User: The target is a eukaryotic stress-response A/B barrel domain-containing protein.

Target sequence: MAIRHVVMFQFVETATATQRQAVRDGLRALKARIPEIKAIQCNHDAGLQPTGNFDFCATVDFESINDYKVYQTHADHQQLIAEAIKPILKARAAVQFELE

Starting nanobody, numbered sequentially: QVKLQESGGGLVQPGGSLRLSCASSVPKVIRLDVGWYRQAPGKQRELVAGIFNGRILIYADSVKGRFTISRDDAKNTVFLQMNSLTTEDTAVYYCNALVKEGPVFISYWGQGTQVTVSS

Predicted starting complex, target first:
């Protein structure tokens, strides 16, 4: 069962452009390190609403629920979360759904 | 409301040790995602050590072998044992927890405790 994981972040107001870019670059780099990732796309919010949107979104695709679980606990993924994301994270929301 | 309170900071000579504590006002807050971060003057806040998904230990390279993160679930407290301290360890140390509030996870930070390593 193929799975799409969607995660959104709100960053703290004091997060610098360099810190925000490191999140995007770090997530994109996981593709080469974690073979279970079939596809990943992530970027900053496009600014199409004046308020109320999250700051960042990532979508990550997996061929199976087991591959998603490997990603969830993968050391490189956890290191990125700890070093780049959490220092500037205010809020996180996520959903996973089956791809048709 | 989740409140995180750090303690155990202070002044110590190089080579010395300190043990930091972070207590949560709400039970079970520190069971899944908790960590220690630090910020030196003029620098960004950086990872020191974390416990993620309840059991995954992560350390910054600069502290591996010298610092140990642990927790006491019964006391709702996270610890950072800091050994072999150097002047580069001088910083405000912050406790962080990621806490589920409905469908969203919210990041909480303590107010920090100062660690100063000086001759």
């Amino acid at each position: 069962m193929a799975i799409r994981h969607v995660v959104m972040f709100q960053f703290v107001e004091t997060a610098t452009a360099t810190q925000r870019q490191a999140v995007r670059d770090g997530l994109r780099a996981l593709k080469a390190r974690i073979p279970e990732i079939k596809a990943i796309q992530c970027n900053h919010d496009a600014g199409l609403q004046p308020t109320g949107n999250f700051d960042f979104c990532a979508t990550v695709d997996f061929e199976s629920i087991n591959d998603y679980k490997v990603y969830q606990t993968h050391a490189d993924h956890q290191q990125l979360i700890a070093e780049a994301i959490k220092p500037i994270l205010k809020a996180r929301a996520a959903v996973q759904f089956e791809l048709e | 409301q989740v409140k995180l309170q750090e303690s155990g900071g202070g002044l110590v000579q190089p080579g010395g040790s300190l043990r930091l504590s972070c207590a949560s006002s709400v039970p079970k807050v520190i069971r899944l995602d908790v960590g220690w971060y630090r910020q030196a003057p003029g620098k960004q806040r950086e990872l020191v050590a974390g416990i993620f998904n309840g059991r995954i230990l992560i350390y910054a390279d600069s502290v591996k072998g010298r610092f140990t993160i642990s927790r006491d679930d019964a006391k709702n407290t996270v610890f950072l044992q800091m050994n072999s301290l150097t002047t580069e360890d001088t910083a405000v140390y912050y406790c962080n927890a990621l806490v589920k509030e409905g469908p969203v996870f919210i990041s909480y930070w303590g107010q920090g405790t100062q660690v100063t390593v000086s001759s």

Structures and binding effects here are all predictions; no binder has been made or tested.

What does D33N+L98N, in the nanobody's CDR1 and CDR3, do?

Advisor: Predicted binding is greatly reduced. Originally, binder D33 forms a salt bridge with target K86, and binder L98 rests against target L89. Asparagine offers neither charge nor a hydrophobic surface, which may explain why no reliable pose emerges.

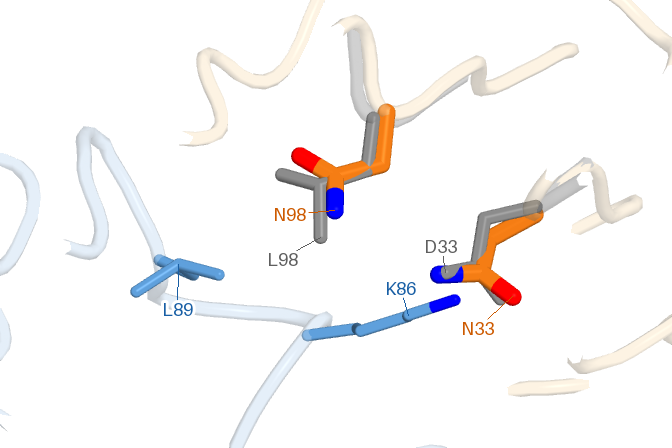
L98N+D33N overlaid on the earlier pose near target K86 and L89, with old side chains gray, new ones orange and target residues blue. The close-ups each come from a single predicted structure, whose polar contacts are dashed; the text goes by what most predictions agree on, which may be fewer bonds.

User: And D33T+Y59F+L98V+F105Y?

Advisor: This is predicted to be very damaging, and the binder's placement becomes uncertain. Binder Y59 only grazes target Q79, while F105 bonds to target R92 through its backbone. Losing D33's charge and shortening L98 are plausible causes, though neither is isolated.

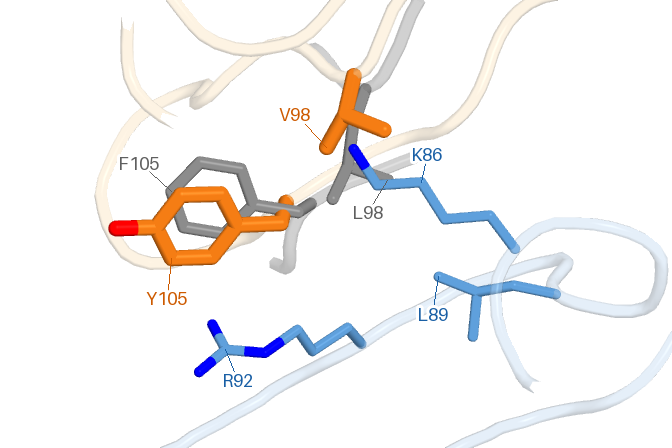
F105Y+L98V overlaid on the earlier pose near target K86, L89 and R92.

User: What about I56S+L98N+V104M+I106R?

Advisor: Predicted binding is sharply reduced, with no dependable pose. Binder I56, in CDR2, originally lies against target T73 and Q78, so both it and L98 trade hydrophobic packing groups for polar ones. V104 and I106 only skim the target's K90–A93 strand.

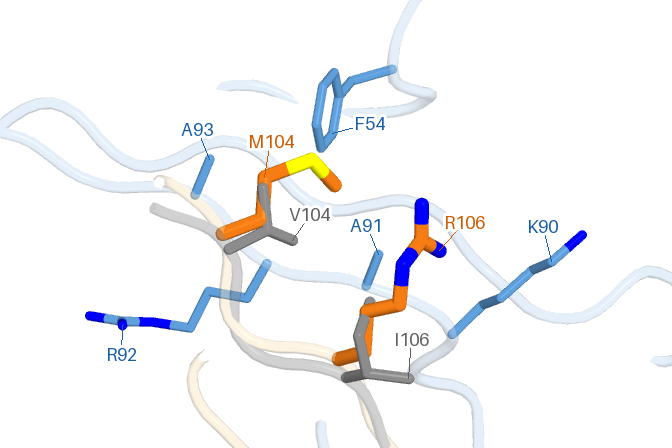
V104M+I106R beside target K90, A91, R92 and A93.

User: How does V104I+F105M in CDR3 fare?

Advisor: It is predicted to be tolerated, with binding essentially unchanged. Binder I104 remains peripheral, and M105 keeps the backbone hydrogen bond to target R92, which needs no aromatic ring. The starting sequence remains the best design so far.

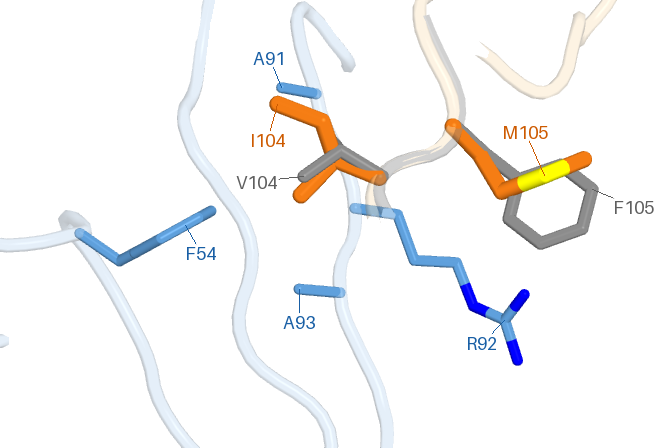
F105M+V104I beside target A91, R92 and A93.

User: What happens with F52W+I56Y+I58H+P103W?

Advisor: Predicted binding is much reduced. In the binder's CDR2, W52 keeps phenylalanine's contacts with target A82 and K86 and adds Q78. However, Y56 loses target Q78, H58 loses Q79, and framework L47 leaves target E83. W103 still only brushes target A93. The larger rings may fit poorly against the target helix.

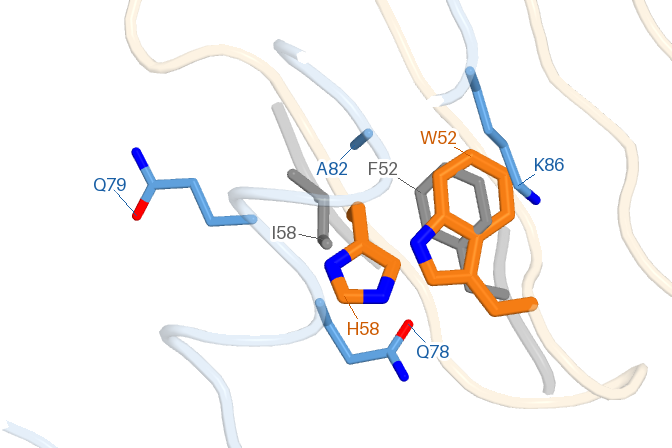
F52W+I58H beside target Q78, Q79, A82 and K86.

User: And F52W+I56L+N96W+S107T?

Advisor: The set is predicted to be highly damaging. Binder W52 gains a hydrogen bond to target Q78, W96 presses against target K86, and T107 preserves serine's bonds to target L89 and K90. Yet L56 loses target T73, and L47 again loses target E83. Added bulk may shift the binder.

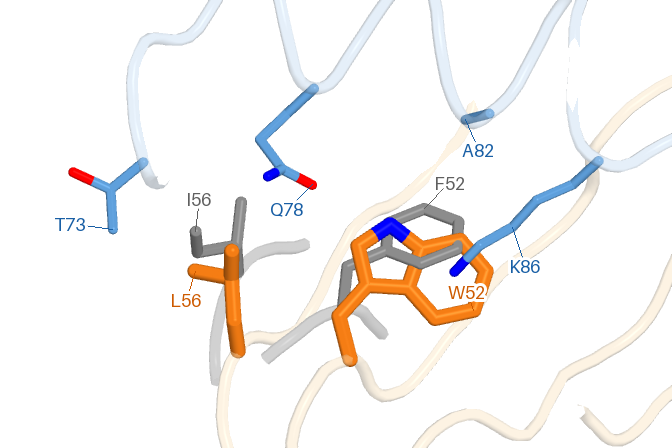
F52W+I56L beside target T73, Q78, A82 and K86.

User: What does F52D+F105Q do?

Advisor: Predicted binding is improved. Binder D52 replaces ring packing with a hydrogen bond to target Q78 and a salt bridge to K86, while D33 recedes from that lysine. Binder Q105 keeps its backbone bond to target R92 and adds packing and a further hydrogen bond. Polar groups seem to suit these polar partners, and both edits carry forward in the best design so far.

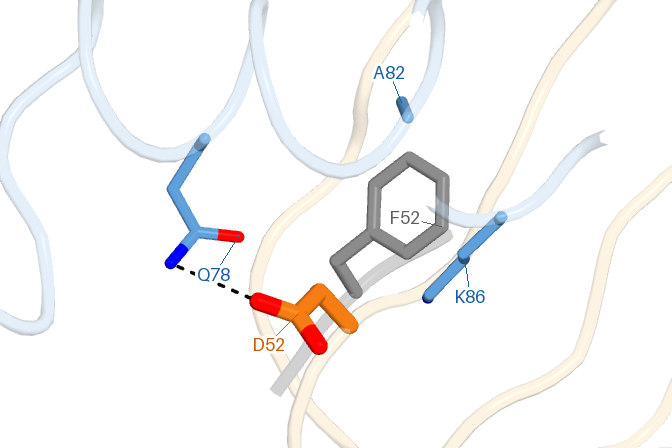
F52D beside target Q78, A82 and K86.

User: From there, V104I+Q105D?

Advisor: Predicted binding is severely reduced, and the model finds no convincing pose. The earlier contacts do not explain this: binder position 104 is peripheral and has accepted isoleucine before, and aspartate could in principle pair with target R92.

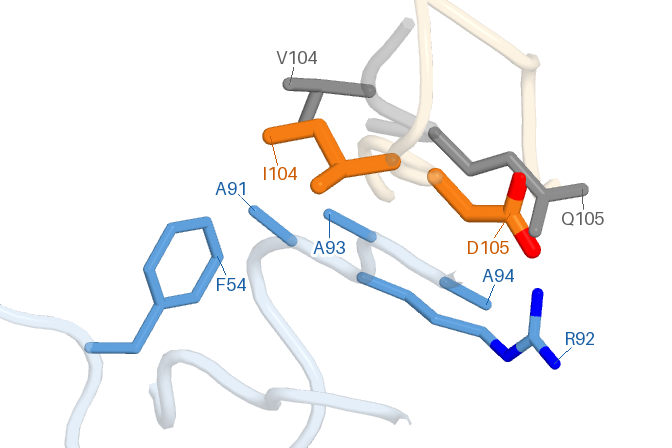
V104I+Q105D overlaid on the earlier pose near target A91, R92 and A93.

User: How about Q105R+S107R?

Advisor: This pair is predicted to be very damaging. Binder Q105 and S107 normally hold target R92, L89 and K90. The arginines instead bond to the backbone of target A46 and G47, in a different pose. Repulsion from target K90 and R92 is a plausible reason.

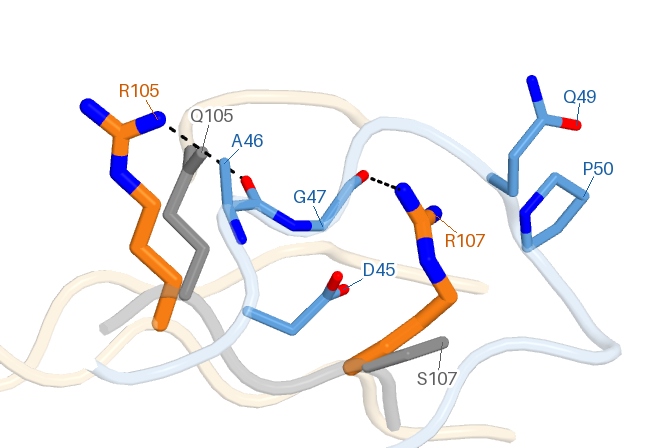
Q105R+S107R near target A46, G47 and P50, with the old binder overlaid on the new pose.

User: And Y59E+N96K+Q105E+I106L?

Advisor: Predicted binding is greatly reduced. Binder E105 gains a salt bridge with target R92, K96 bonds to target K86's backbone, and L106 meets target A91. But E59 has no stable contact, and binder Y37, L47 and D52 lose links to target A82, E83 and Q78, respectively. Those losses along the helix may outweigh the gains.

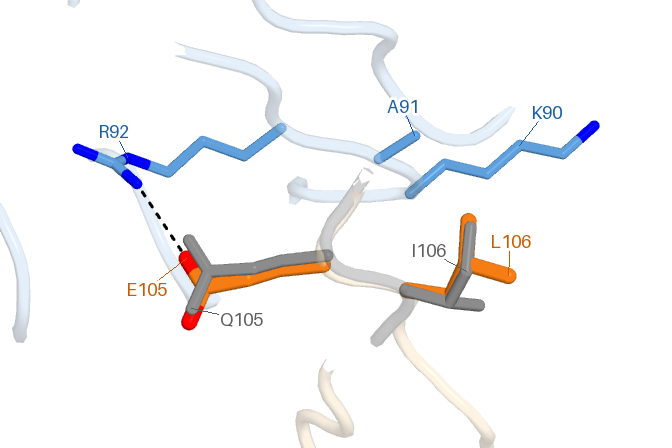
Q105E+I106L beside target K90, A91 and R92.

User: What comes of D33F+R55E+Y59Q+L98I?

Advisor: Predicted binding is reduced. Binder F33 only grazes target K86, E55 and Q59 lose faint contacts, and I98 moves from target L89 to K86. The framework gains backbone bonds to target P87 and L89, but Y37 and L47 give up their hold on target A82 and E83, apparently a poor exchange.

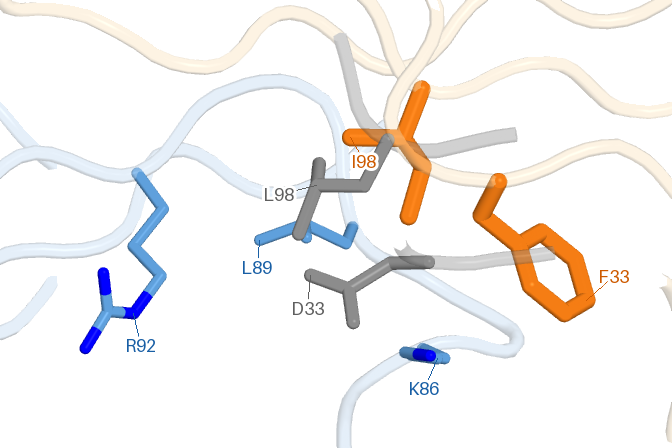
L98I+D33F beside target K86, L89 and R92.

User: What about D33E+I56L+L98Y+P103D?

Advisor: These edits are predicted to be strongly damaging. Binder E33 makes a salt bridge to target K86, Y98 covers target K86 and L89, L56 keeps target T73, and D103 stays peripheral. Only Q105's packing against target R92 disappears, so the contacts hardly explain the drop.

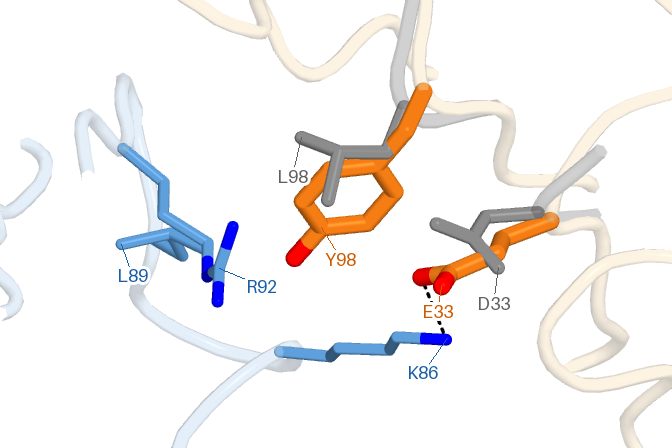
L98Y+D33E beside target K86, L89 and R92.

User: And G54R+I58V+P103R+Q105D?

Advisor: The combination is predicted to be advantageous. Binder R54 reaches target Q72, which glycine does not. The smaller V58 adds target Q79 to its contacts with Q78 and A82, and neighboring Y59 gains a backbone bond to Q79. D105 forms a salt bridge with target R92, while R103 only skims target A93. Since Q105D also appears in a much poorer variant, its effect seems to depend on context. All four edits enter the best design so far, where binder D33 again pairs with target K86.

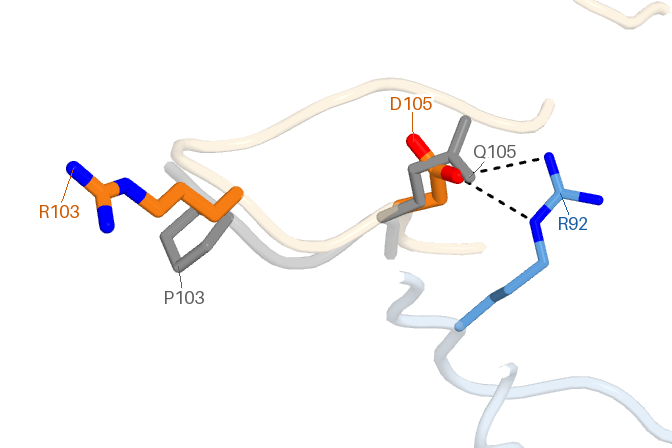
Q105D+P103R beside target R92.

User: What does D33E+Y59P+D105G+I106S do to that design?

Advisor: Predicted binding is much reduced. Binder E33 keeps the salt bridge to target K86 and S106 stays peripheral, but G105 loses the bridge to target R92. P59, lacking a backbone NH, touches target Q79 without the hydrogen bond. Binder D52, R54 and I56 also lose links to target Q78, Q72 and T73, suggesting a loosened CDR2.

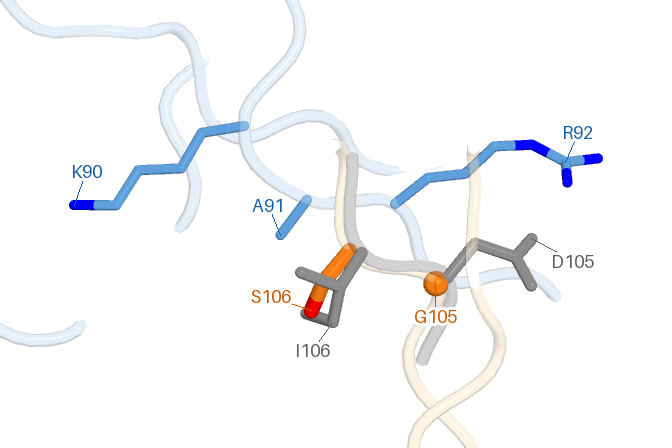
D105G+I106S beside target K90, A91 and R92.

User: How does D33Y+I106G fare?

Advisor: It is predicted to be very damaging, leaving the pose unresolved. Tyrosine removes the binder's charge facing target K86. I106 makes little contact, but glycine there might make the CDR3 strand too flexible.

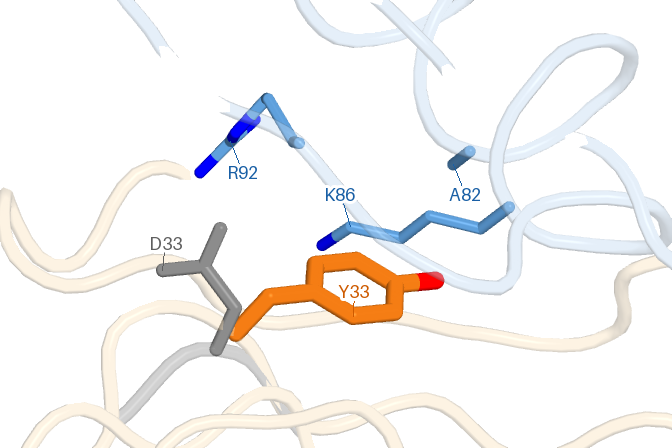
D33Y overlaid on the earlier pose near target A82, K86 and R92.

User: And D33E+D105V?

Advisor: Predicted binding is sharply reduced, without a trustworthy pose. Valine cannot replace binder D105's salt bridge to target R92. E33 keeps the charge facing target K86 but is longer, so either edit could contribute.

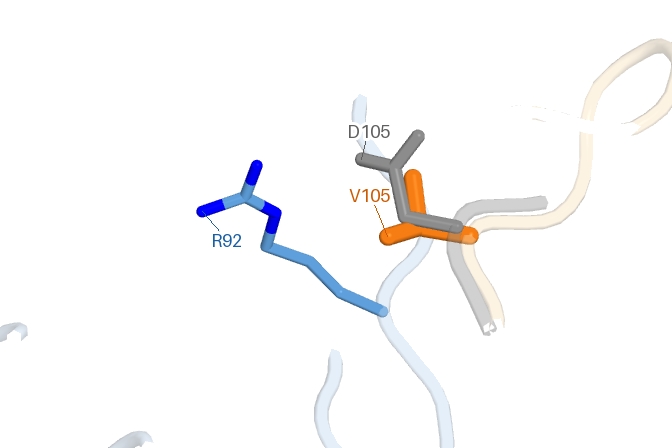
D105V overlaid on the earlier pose near target R92.

User: What about D33G+R103D+I106D+S107T?

Advisor: The predicted damage is large, and no clear binding position emerges. G33 removes the binder's salt bridge to target K86, while the other edits alter the CDR3 stretch lying along target L89–A93. Their separate effects are unknown.

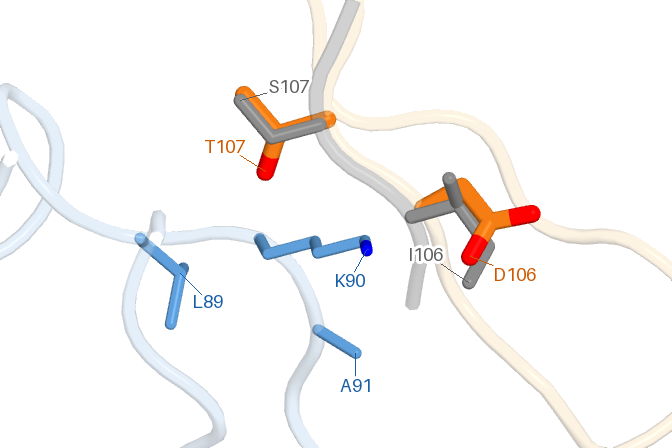
S107T+I106D overlaid on the earlier pose near target L89, K90 and A91.

User: Which design is best overall, and what does this target want?

Advisor: The best carries F52D+G54R+I58V+P103R+F105D. Its modelled interface is confident, and its predicted binding is greatly improved over the start.

Final sequence: QVKLQESGGGLVQPGGSLRLSCASSVPKVIRLDVGWYRQAPGKQRELVAGIDNRRILVYADSVKGRFTISRDDAKNTVFLQMNSLTTEDTAVYYCNALVKEGRVDISYWGQGTQVTVSS

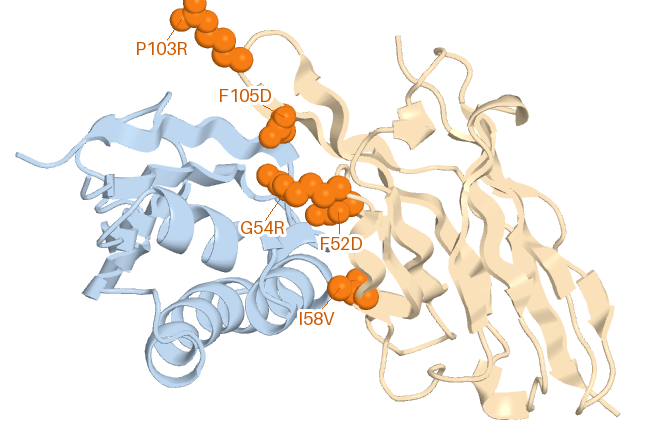
The final complex, with the target pale blue, the binder pale orange and side chains that differ from the start as orange spheres.

The predictions favor aspartates at binder positions 33 and 105, facing target K86 and R92, and a small polar D52 beside target Q78. Along the target's helical surface, they favor compact hydrophobic I56 and V58, a long R54 reaching target Q72, and Y59's backbone bond to target Q79. Binder Y37, L47, L98 and W109 supply packing across target A82, E83, P87 and L89, while D105 and the small S107 pair backbones with the target strand.

The predicted outcomes argue against larger rings in CDR2, arginines at binder positions 105 and 107, replacing D33 or L98, and gaining contacts at the expense of the framework's hold on the helix. Because every trial combines edits, these single-position preferences remain inferences.